# Mutational analysis of a nanobody designed against archaeal ribosomal protein S8

The target was the 30S ribosomal protein S8 from Archaea: MVQIDIISNMMSAIRNAEAVRKREVIIYPSSKFAIQILKLLKQEGYIEDFQVINDGRGNKLRILLNGSINDCKAIKPRFPVSRDSIHEYVRQYLPSREIGILIISTSKGIKTHKECIEENIGGVLVAYVY

The starting binder was a nanobody (VHH) of 121 residues: EVQLVESGGGLVQPGGSLRLSCAASGSTSSIGIMAWYRQAPGKGRELVAGIFRDGSTYYADSVKGRFTISRDNAKNTLYLQMNSLRPEDTAVYYCAFLKFLGRGGEIEVYWGQGTLVTVSS

The two are predicted to dock like this:
């Protein structure tokens, strides 16, 4: 039986690497969804950078860490959140209203909870980072 | 405690329709979201559609305009009307009722056994 959850594996690998203060982590396989999440994490300052590595065997993701992540986890099962309920999940998953992000998949792309609140849009709760 | 039984799956040609039902037994008064998930072979379970306590709905982009979620509270039954079916809709479909525990983001999920939908010519 093979059931691949690339996002859960990626978030766990990042958390474990940050916990032992590694400067990078390598993820295989890549996915478009994983790349979108990494773009968001870089934009928000939680990672330094990432690179797609084509080594002739398939694509890998090299994630450069900067020690900014205290915890991160994919939320399972993914479930929908309304525009009105996002604040409740900020309170439940994040240490404060001003620290950390919820990663939400929306019809307009991968967004933070702050972007979703500003745009008054809901989506699917994917992960948290702080 | 909630028990869920799905029905309505089967084999259908591309472009066809099916209506899935999920009959719930037990107490559902504390359920915040009722949803359909699906799992294709070799893939993870993905959210298809949900209905919130206030009646508002959510649909995955891949099914918008083709699928309709609804609920009959008197019969304690959740439905998924699936129109314009495509081969990529082939999966085991699971009904889920989600109870939010209000502490640390914990949820309790009641799952059905699943019903197979196969879309092929």
């Amino acid at each position: 039986m093979v059931q691949i959850d690339i996002i859960s594996n990626m978030m766990s690998a990042i958390r474990n690497a940050e916990a032992v203060r590694k400067r990078e982590v390598i993820i295989y396989p890549s996915s478009k969804f994983a790349i979108q999440i990494l773009k968001l994490l870089k934009q928000e300052g939680y990672i330094e950078d990432f690179q797609v590595i084509n080594d002739g065997r398939g694509n890998k993701l090299r994630i450069l860490l900067n020690g900014s992540i205290n915890d991160c986890k994919a939320i399972k099962p993914r479930f929908p959140v309304s525009r009105d309920s996002i604040h409740e999940y900020v309170r439940q998953y994040l240490p404060s209203r001003e620290i950390g992000i919820l990663i939400i998949s929306t019809s307009k792309g991968i967004k933070t909870h702050k972007e979703c609140i500003e745009e008054n849009i809901g989506g699917v709760l994917v992960a948290y980072v702080y | 405690e909630v028990q869920l039984v799905e029905s309505g799956g089967g084999l259908v040609q591309p472009g066809g329709s099916l209506r899935l039902s999920c009959a719930a037994s037990g107490s559902t008064s504390s359920i915040g979201i009722m949803a359909w998930y699906r799992q294709a072979p070799g893939k993870g379970r993905e959210l298809v559609a949900g209905i919130f306590r206030d009646g508002s709905t959510y649909y995955a982009d891949s099914v918008k305009g083709r699928f309709t979620i609804s609920r009959d509270n008197a019969k304690n039954t959740l439905y998924l009307q699936m129109n314009s079916l495509r081969p990529e809709d082939t999966a085991v479909y699971y009904c889920a009722f989600l109870k939010f525990l209000g502490r640390g983001g914990e949820i309790e999920v009641y799952w059905g056994q699943g019903t197979l939908v196969t879309v092929s010519s």

Residues are numbered sequentially along each chain, without an antibody numbering scheme. All structures and outcomes described here are model predictions, and none was tested experimentally.

The site comprised a target loop running from Pro77 to Ser82, the helix that follows it, and Val124 on a strand. In the starting complex, the binder's Ile33, Leu47, Leu98 and Ile107 surrounded target Phe79, while its Ile33, Leu47, Phe52 and Tyr58 met Pro80. Binder Tyr37, Val109 and Trp111 lay against Pro77, and Phe100 reached the helix at Tyr89. Each trial was built on and compared with the best design up to that point, termed the reference.

## F52Y and V109I

The first trial added a hydroxyl to binder Phe52 in CDR2, which lay along target Pro80, Val81 and Ser82, and enlarged Val109 in CDR3, which touched Pro77. With both mutations, binding was expected to fall sharply relative to the reference. The model could not place the variant reliably. Either addition may have crowded the target loop, but their effects could not be separated.

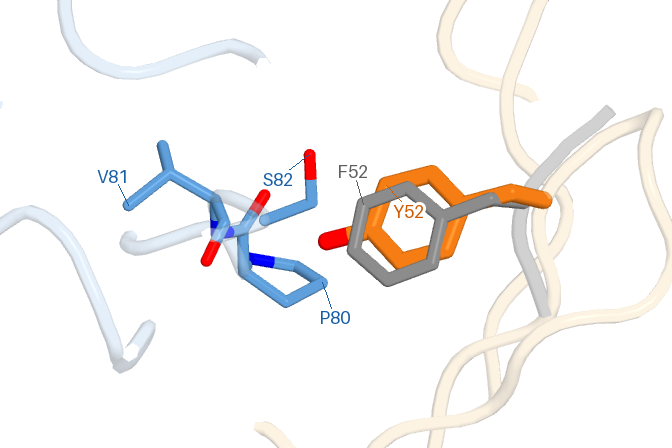
F52Y beside target Pro80, Val81 and Ser82, with the variant superposed on the earlier pose, the old side chain gray, the new one orange and target residues blue. Only one of the repeated predictions is pictured each time, with dashes for its possible hydrogen bonds; the description keeps to bonds found in a majority of the models.

## Y58V and I107V

Binder Tyr58 in CDR2 covered target Pro80 and Val124, and Ile107 in CDR3 contacted Phe79. Per the model, replacing both with valine probably impaired recognition severely. No dependable binding arrangement emerged, perhaps because shortening both side chains removed too much nonpolar contact.

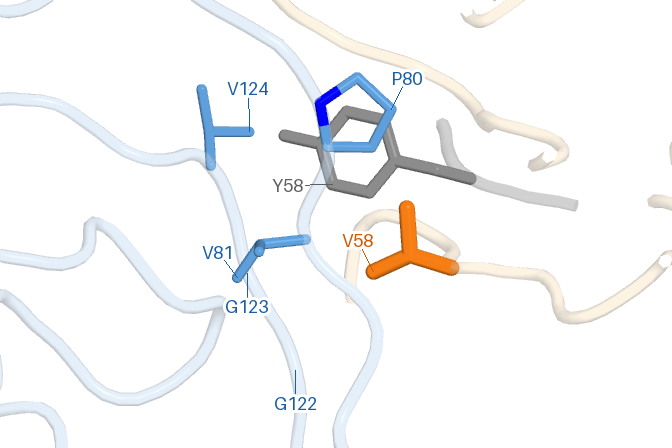
Y58V with target Pro80, Val81, Gly122, Gly123 and Val124.

## I33M

Methionine replaced binder Ile33, a CDR1 residue touching both target Phe79 and Pro80. According to the structural model, I33M decreased binding. Met33 kept the contact with Pro80 but lost Phe79, suggesting that a compact, branched side chain filled this space better than a flexible, linear one.

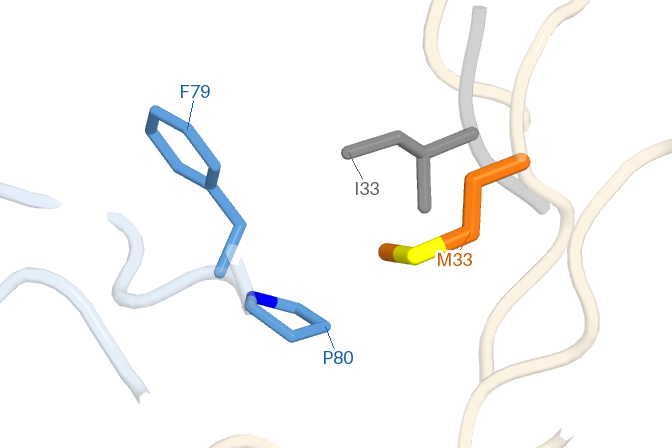
I33M with target Phe79 and Pro80.

## G102Q and G104S

Binder Gly102 and Gly104 in CDR3 only grazed target Gln92. Carrying glutamine and serine at these positions, the binder was predicted to bind less well than the reference. Neither new residue made a stable contact, and binder Ile33 lost its packing against Pro80. The loop may have needed the backbone freedom of one or both glycines.

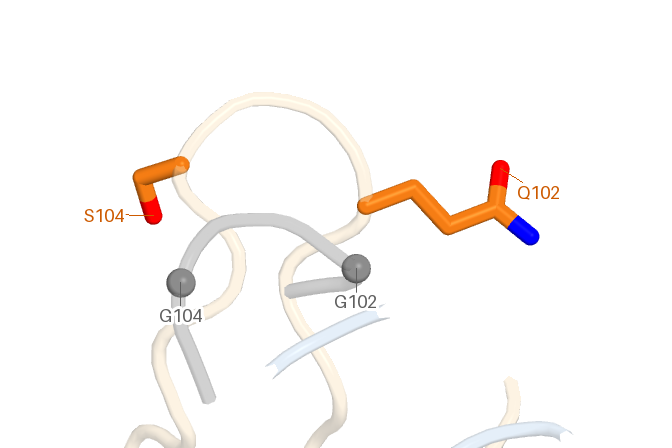
G102Q and G104S, with the earlier binder superposed on the new pose and no target residue near enough to draw.

## F100V and I107Q

In CDR3, binder Phe100 rested on target Tyr89 and Ile107 on Phe79. For the variant with valine and glutamine in their places, the interface was predicted to bind better, and it became the reference. Val100 had no persistent contact, but Gln107 still packed against Phe79 and formed a hydrogen bond to Tyr93. A backbone hydrogen bond also appeared between binder Gly104 and target Gln92. Glutamine can offer both a nonpolar stem and a polar tip, although the smaller residue at 100 may equally have let the loop settle.

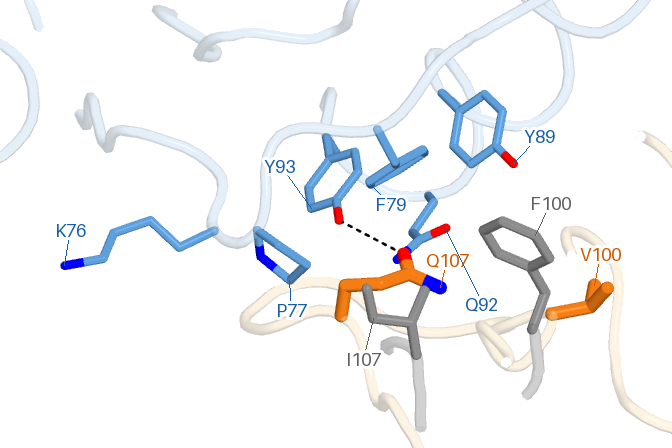
F100V and I107Q with target Lys76, Pro77, Phe79, Tyr89, Gln92 and Tyr93.

## F52T and Q107R

This trial exchanged binder Phe52, on target Pro80 to Ser82, for threonine, and Gln107, against Phe79 and Tyr93, for arginine. Binding was expected to drop far below that of the reference. The variant had no credible docked position. Threonine may have been too short to cover the loop, or arginine unwelcome near target Lys76.

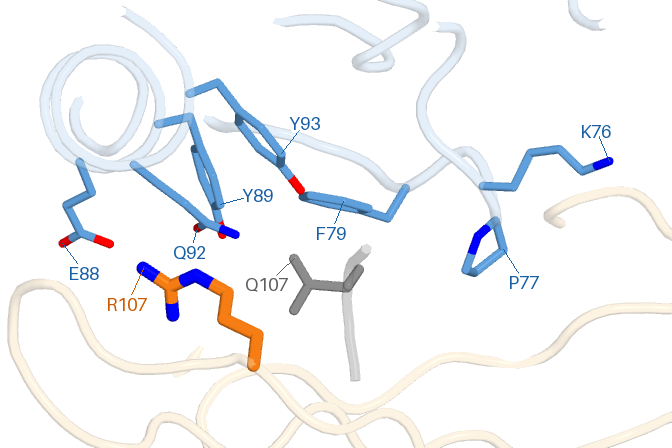
Q107R near target Lys76, Pro77, Phe79, Tyr89 and Tyr93, with the variant superposed on the earlier pose.

## R103K

Binder Arg103 in CDR3 made only glancing contact with target Gln92. Per the model, R103K probably left recognition intact, and the reference was retained. Lys103 had no stable partner, and the hydrogen bonds from binder Gly104 to Gln92 and from Gln107 to Tyr93 disappeared. Their loss at no evident cost suggested that they contributed little by themselves.

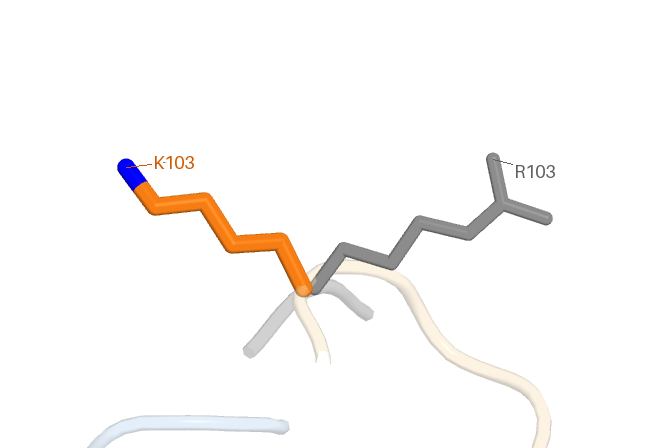
R103K, with no target residue near enough to draw.

## L98S

Serine replaced binder Leu98, a CDR3 residue packed against target Phe79. According to the structural model, L98S greatly decreased binding. Ser98 scarcely reached the ring, binder Ile33 and Leu47 also lost contact with it, and the Gly104 bond to target Gln92 was gone. New packing of binder Val109 on Phe79 and Tyr58 on Gly123 did not compensate. A small polar residue probably disrupted the hydrophobic pocket around Phe79.

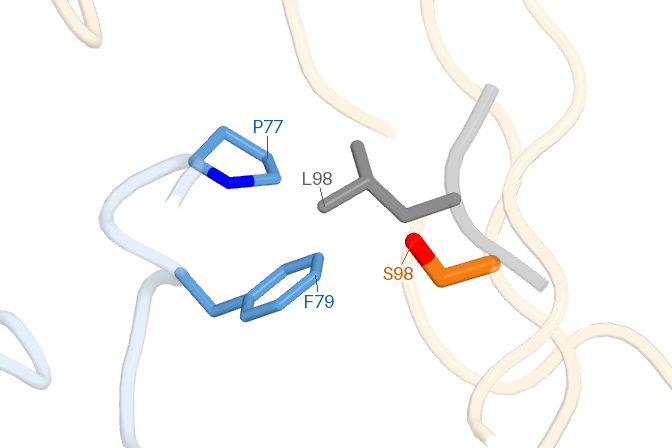
L98S with target Pro77 and Phe79.

## L98P

Binder Leu98, again starting against target Phe79, was next changed to proline. Carrying L98P, the binder was predicted to be severely impaired. Pro98 still touched Phe79, so the contacts did not explain the result. Proline lacks a backbone amide hydrogen and may have strained the base of CDR3; like serine, it also lacks leucine's reach.

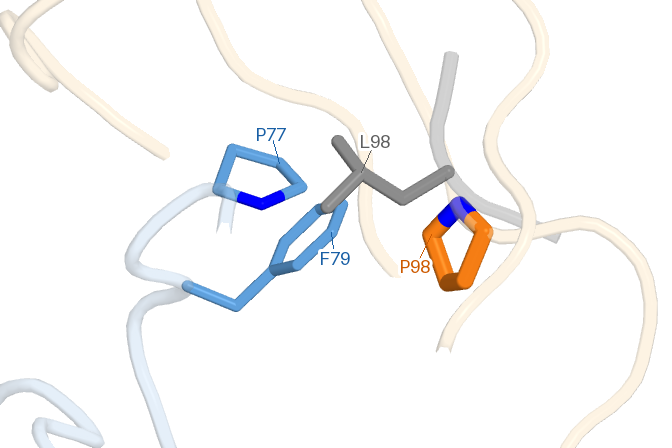
L98P with target Pro77 and Phe79.

## F52L

Leucine replaced binder Phe52 along target Pro80, Val81 and Ser82. For this variant, the computed interface bound better, and F52L was carried forward. Leu52 preserved the same packing, while binder Asp54 gained a hydrogen bond to Ser82. The backbone bond to target Gln92 shifted from binder Gly104 to Gly102. The smaller hydrophobic side chain plausibly let CDR2 sit closer to the target loop.

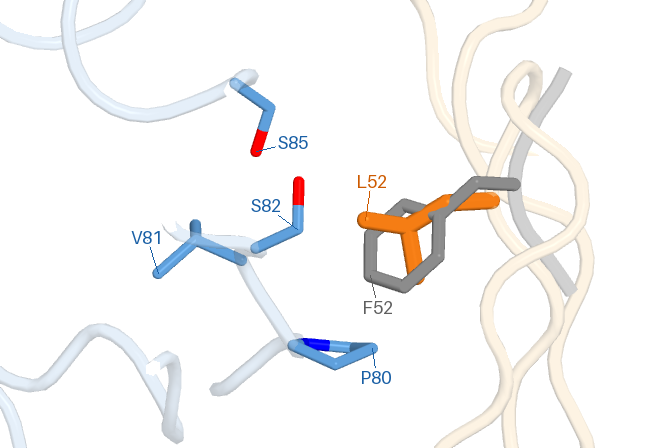
F52L with target Pro80, Val81, Ser82 and Ser85.

## L52F and D54E

Binder Leu52, on target Pro80 to Ser82, reverted to phenylalanine, and glutamate replaced Asp54, which bonded to Ser82 near the like-charged Asp84. Binding was expected to decrease relative to the reference. Phe52 packed as before, but Glu54 found no lasting partner and the Gly102 bond to target Gln92 was lost. Given the preceding trial, the reversion alone might have accounted for this.

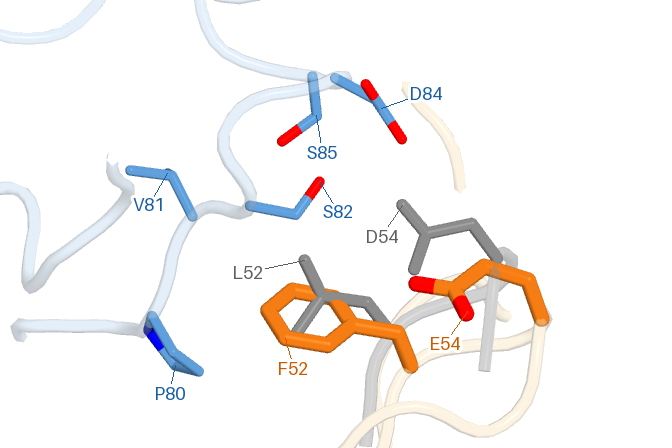
L52F and D54E with target Pro80, Val81, Ser82, Asp84 and Ser85.

## I33P and Y58G

Binder Ile33 contacted target Phe79 and Pro80, and Tyr58 contacted Pro80 and Val124. Per the model, substituting proline and glycine, respectively, probably damaged recognition badly. No trustworthy complex was obtained. The pair would be expected to strip packing from around Pro80, and either mutation could have disturbed the binder's backbone.

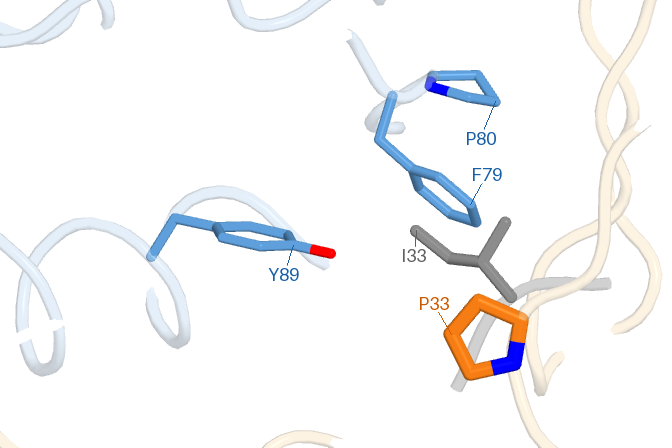
I33P with target Phe79, Pro80 and Tyr89.

## G50Q and G105F

Binder Gly50 in CDR2 lightly touched target Pro80, as Gly105 in CDR3 did Tyr93. According to the structural model, introducing glutamine and phenylalanine there greatly decreased binding. The binder's position became uncertain. A light contact from glycine need not mean there is spare room, and either large side chain may have caused a clash.

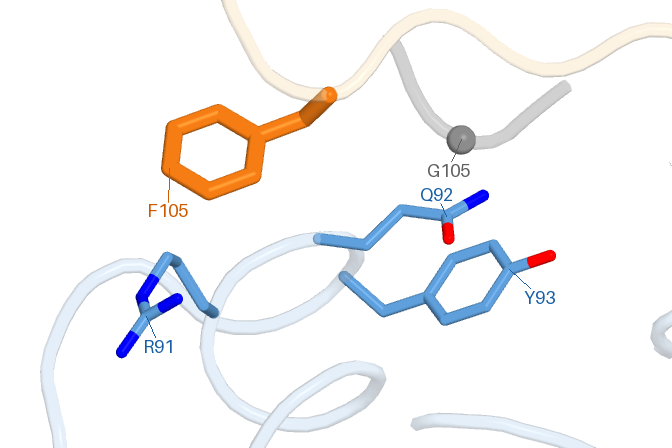
G105F near target Arg91, Gln92 and Tyr93, with the variant superposed on the earlier pose.

## L52F and G105T

Phenylalanine again replaced binder Leu52 on target Pro80 to Ser82, this time with threonine in place of Gly105, at the edge of Tyr93. Carrying both, the binder was predicted to be weaker than the reference. The Thr105 backbone bonded to target Gln92, but the bonds from binder Asp54 to Ser82 and Gly102 to Gln92 vanished. Both had arrived with Leu52, which pointed to the reversion as the likelier cause.

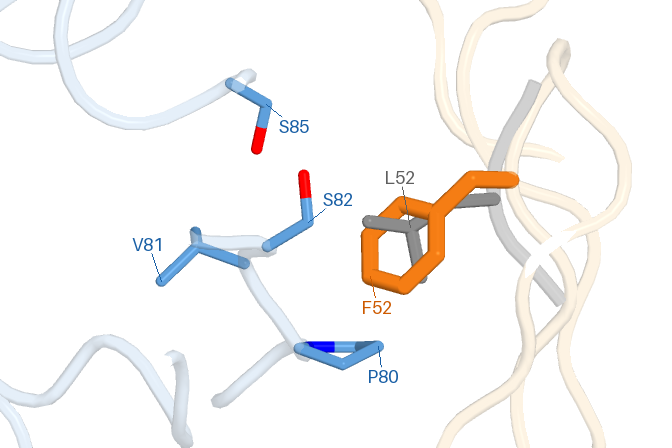
L52F with target Pro80, Val81, Ser82 and Ser85.

## G32N and G105A

Binder Gly32 in CDR1 had no regular target contact, and Gly105 only brushed Tyr93. For the variant with asparagine and alanine at these positions, the modelled interface bound better, making it the new reference. Neither new residue engaged the target steadily. However, binder Val100 now packed on Phe79 and Tyr89, and Leu101 on Glu88, while Gln107 left Phe79. The benefit was probably indirect, with one or both substitutions favoring a loop shape that brought CDR3 against the helix.

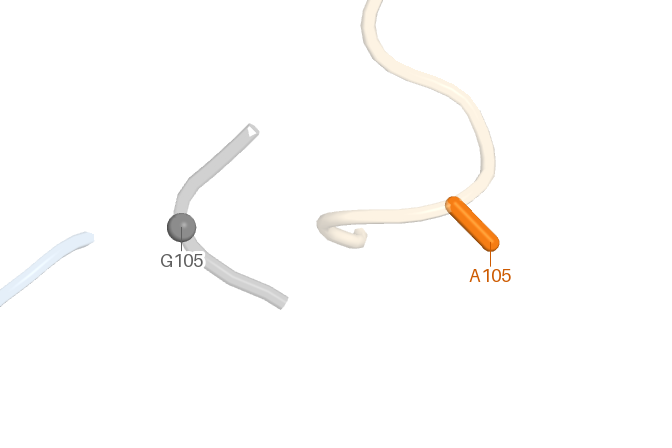
G105A, with the earlier binder superposed on the new pose and no target residue near enough to draw.

## V100K and L101R

Binder Val100, against target Phe79 and Tyr89, became lysine, and Leu101, against Glu88 and Tyr89, became arginine. Binding was expected to stay about level, and the reference was kept. Lys100 made no stable contact, Arg101 packed on Gln92, and the Gly102 bond to Gln92 was lost. Binder Asn32 gained a hydrogen bond to Tyr89, while Arg103 packed on target Arg91 and bonded to its backbone. These new contacts apparently offset the lost hydrophobic packing.

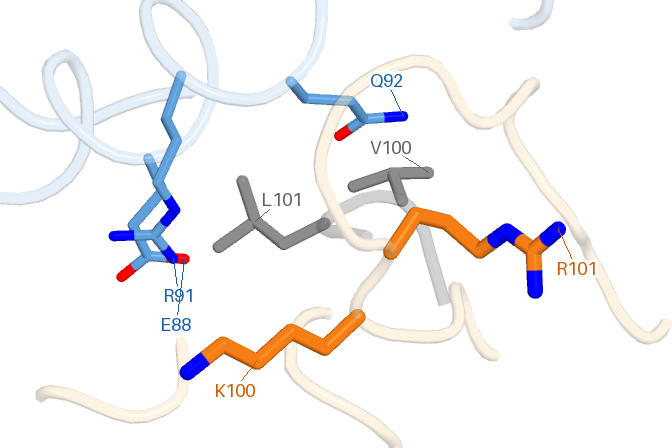
V100K and L101R with target Glu88, Arg91 and Gln92, the earlier binder superposed on the new pose.

## G50N and D54K

Asparagine replaced binder Gly50, which skimmed target Pro80, and lysine replaced Asp54, which bonded to Ser82 near Asp84. Per the model, the pair probably impaired recognition severely. No reliable pose was found, although lysine might have complemented Asp84. Crowding at position 50 would fit both this result and the G50Q variant, but loss of the Ser82 bond could also have contributed.

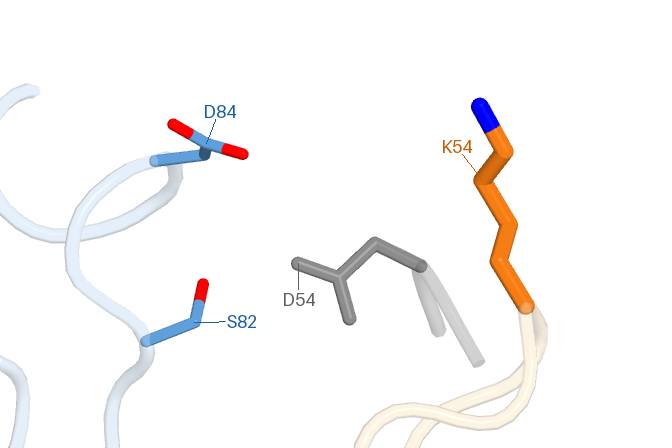
D54K near target Ser82 and Asp84, with the variant superposed on the earlier pose.

## G32N, F52L, F100V, G105A and I107Q combined

The best design carried these five mutations and was predicted to bind far better than the starting nanobody, with a confidently modelled interface.

Its sequence was: EVQLVESGGGLVQPGGSLRLSCAASGSTSSINIMAWYRQAPGKGRELVAGILRDGSTYYADSVKGRFTISRDNAKNTLYLQMNSLRPEDTAVYYCAFLKVLGRGAEQEVYWGQGTLVTVSS

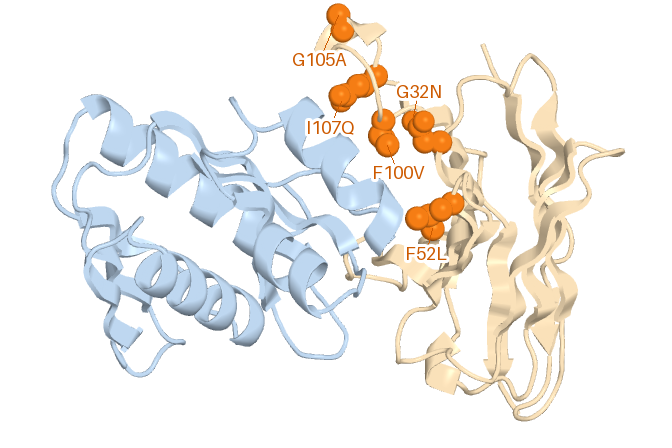
The final complex, with the target pale blue, the binder pale orange and side chains that differ from the start shown as orange spheres.

The predictions favored a close hydrophobic fit around target Pro77, Phe79 and Pro80. Binder Ile33 and Leu98 were preferred over every replacement tried, as was leucine at position 52. Leu47 and Tyr58 extended this surface to target Val124. Tyr37, Val109 and Trp111 covered Pro77, with Tyr37 also bonding to the Arg78 backbone, although none of these five residues was varied alone.

At the rim, the favored design used a short hydrogen-bonding side chain, Asp54, against target Ser82, and aliphatic Val100 and Leu101 against the helix at Glu88 and Tyr89. The helix accepted more varied chemistry, including basic residues at binder positions 100 and 101. Asn32, Ala105 and Gln107 arrived in favorable pairs but had no steady contacts in the final complex, so any benefit may have lain in loop shape.

The predictions argued against serine or proline at binder position 98, methionine at 33 and a return to phenylalanine at 52. Less certainly, since the evidence came from paired mutations, they also argued against shrinking Tyr58, adding a side chain at Gly50 or replacing Gly102 and Gly104 together.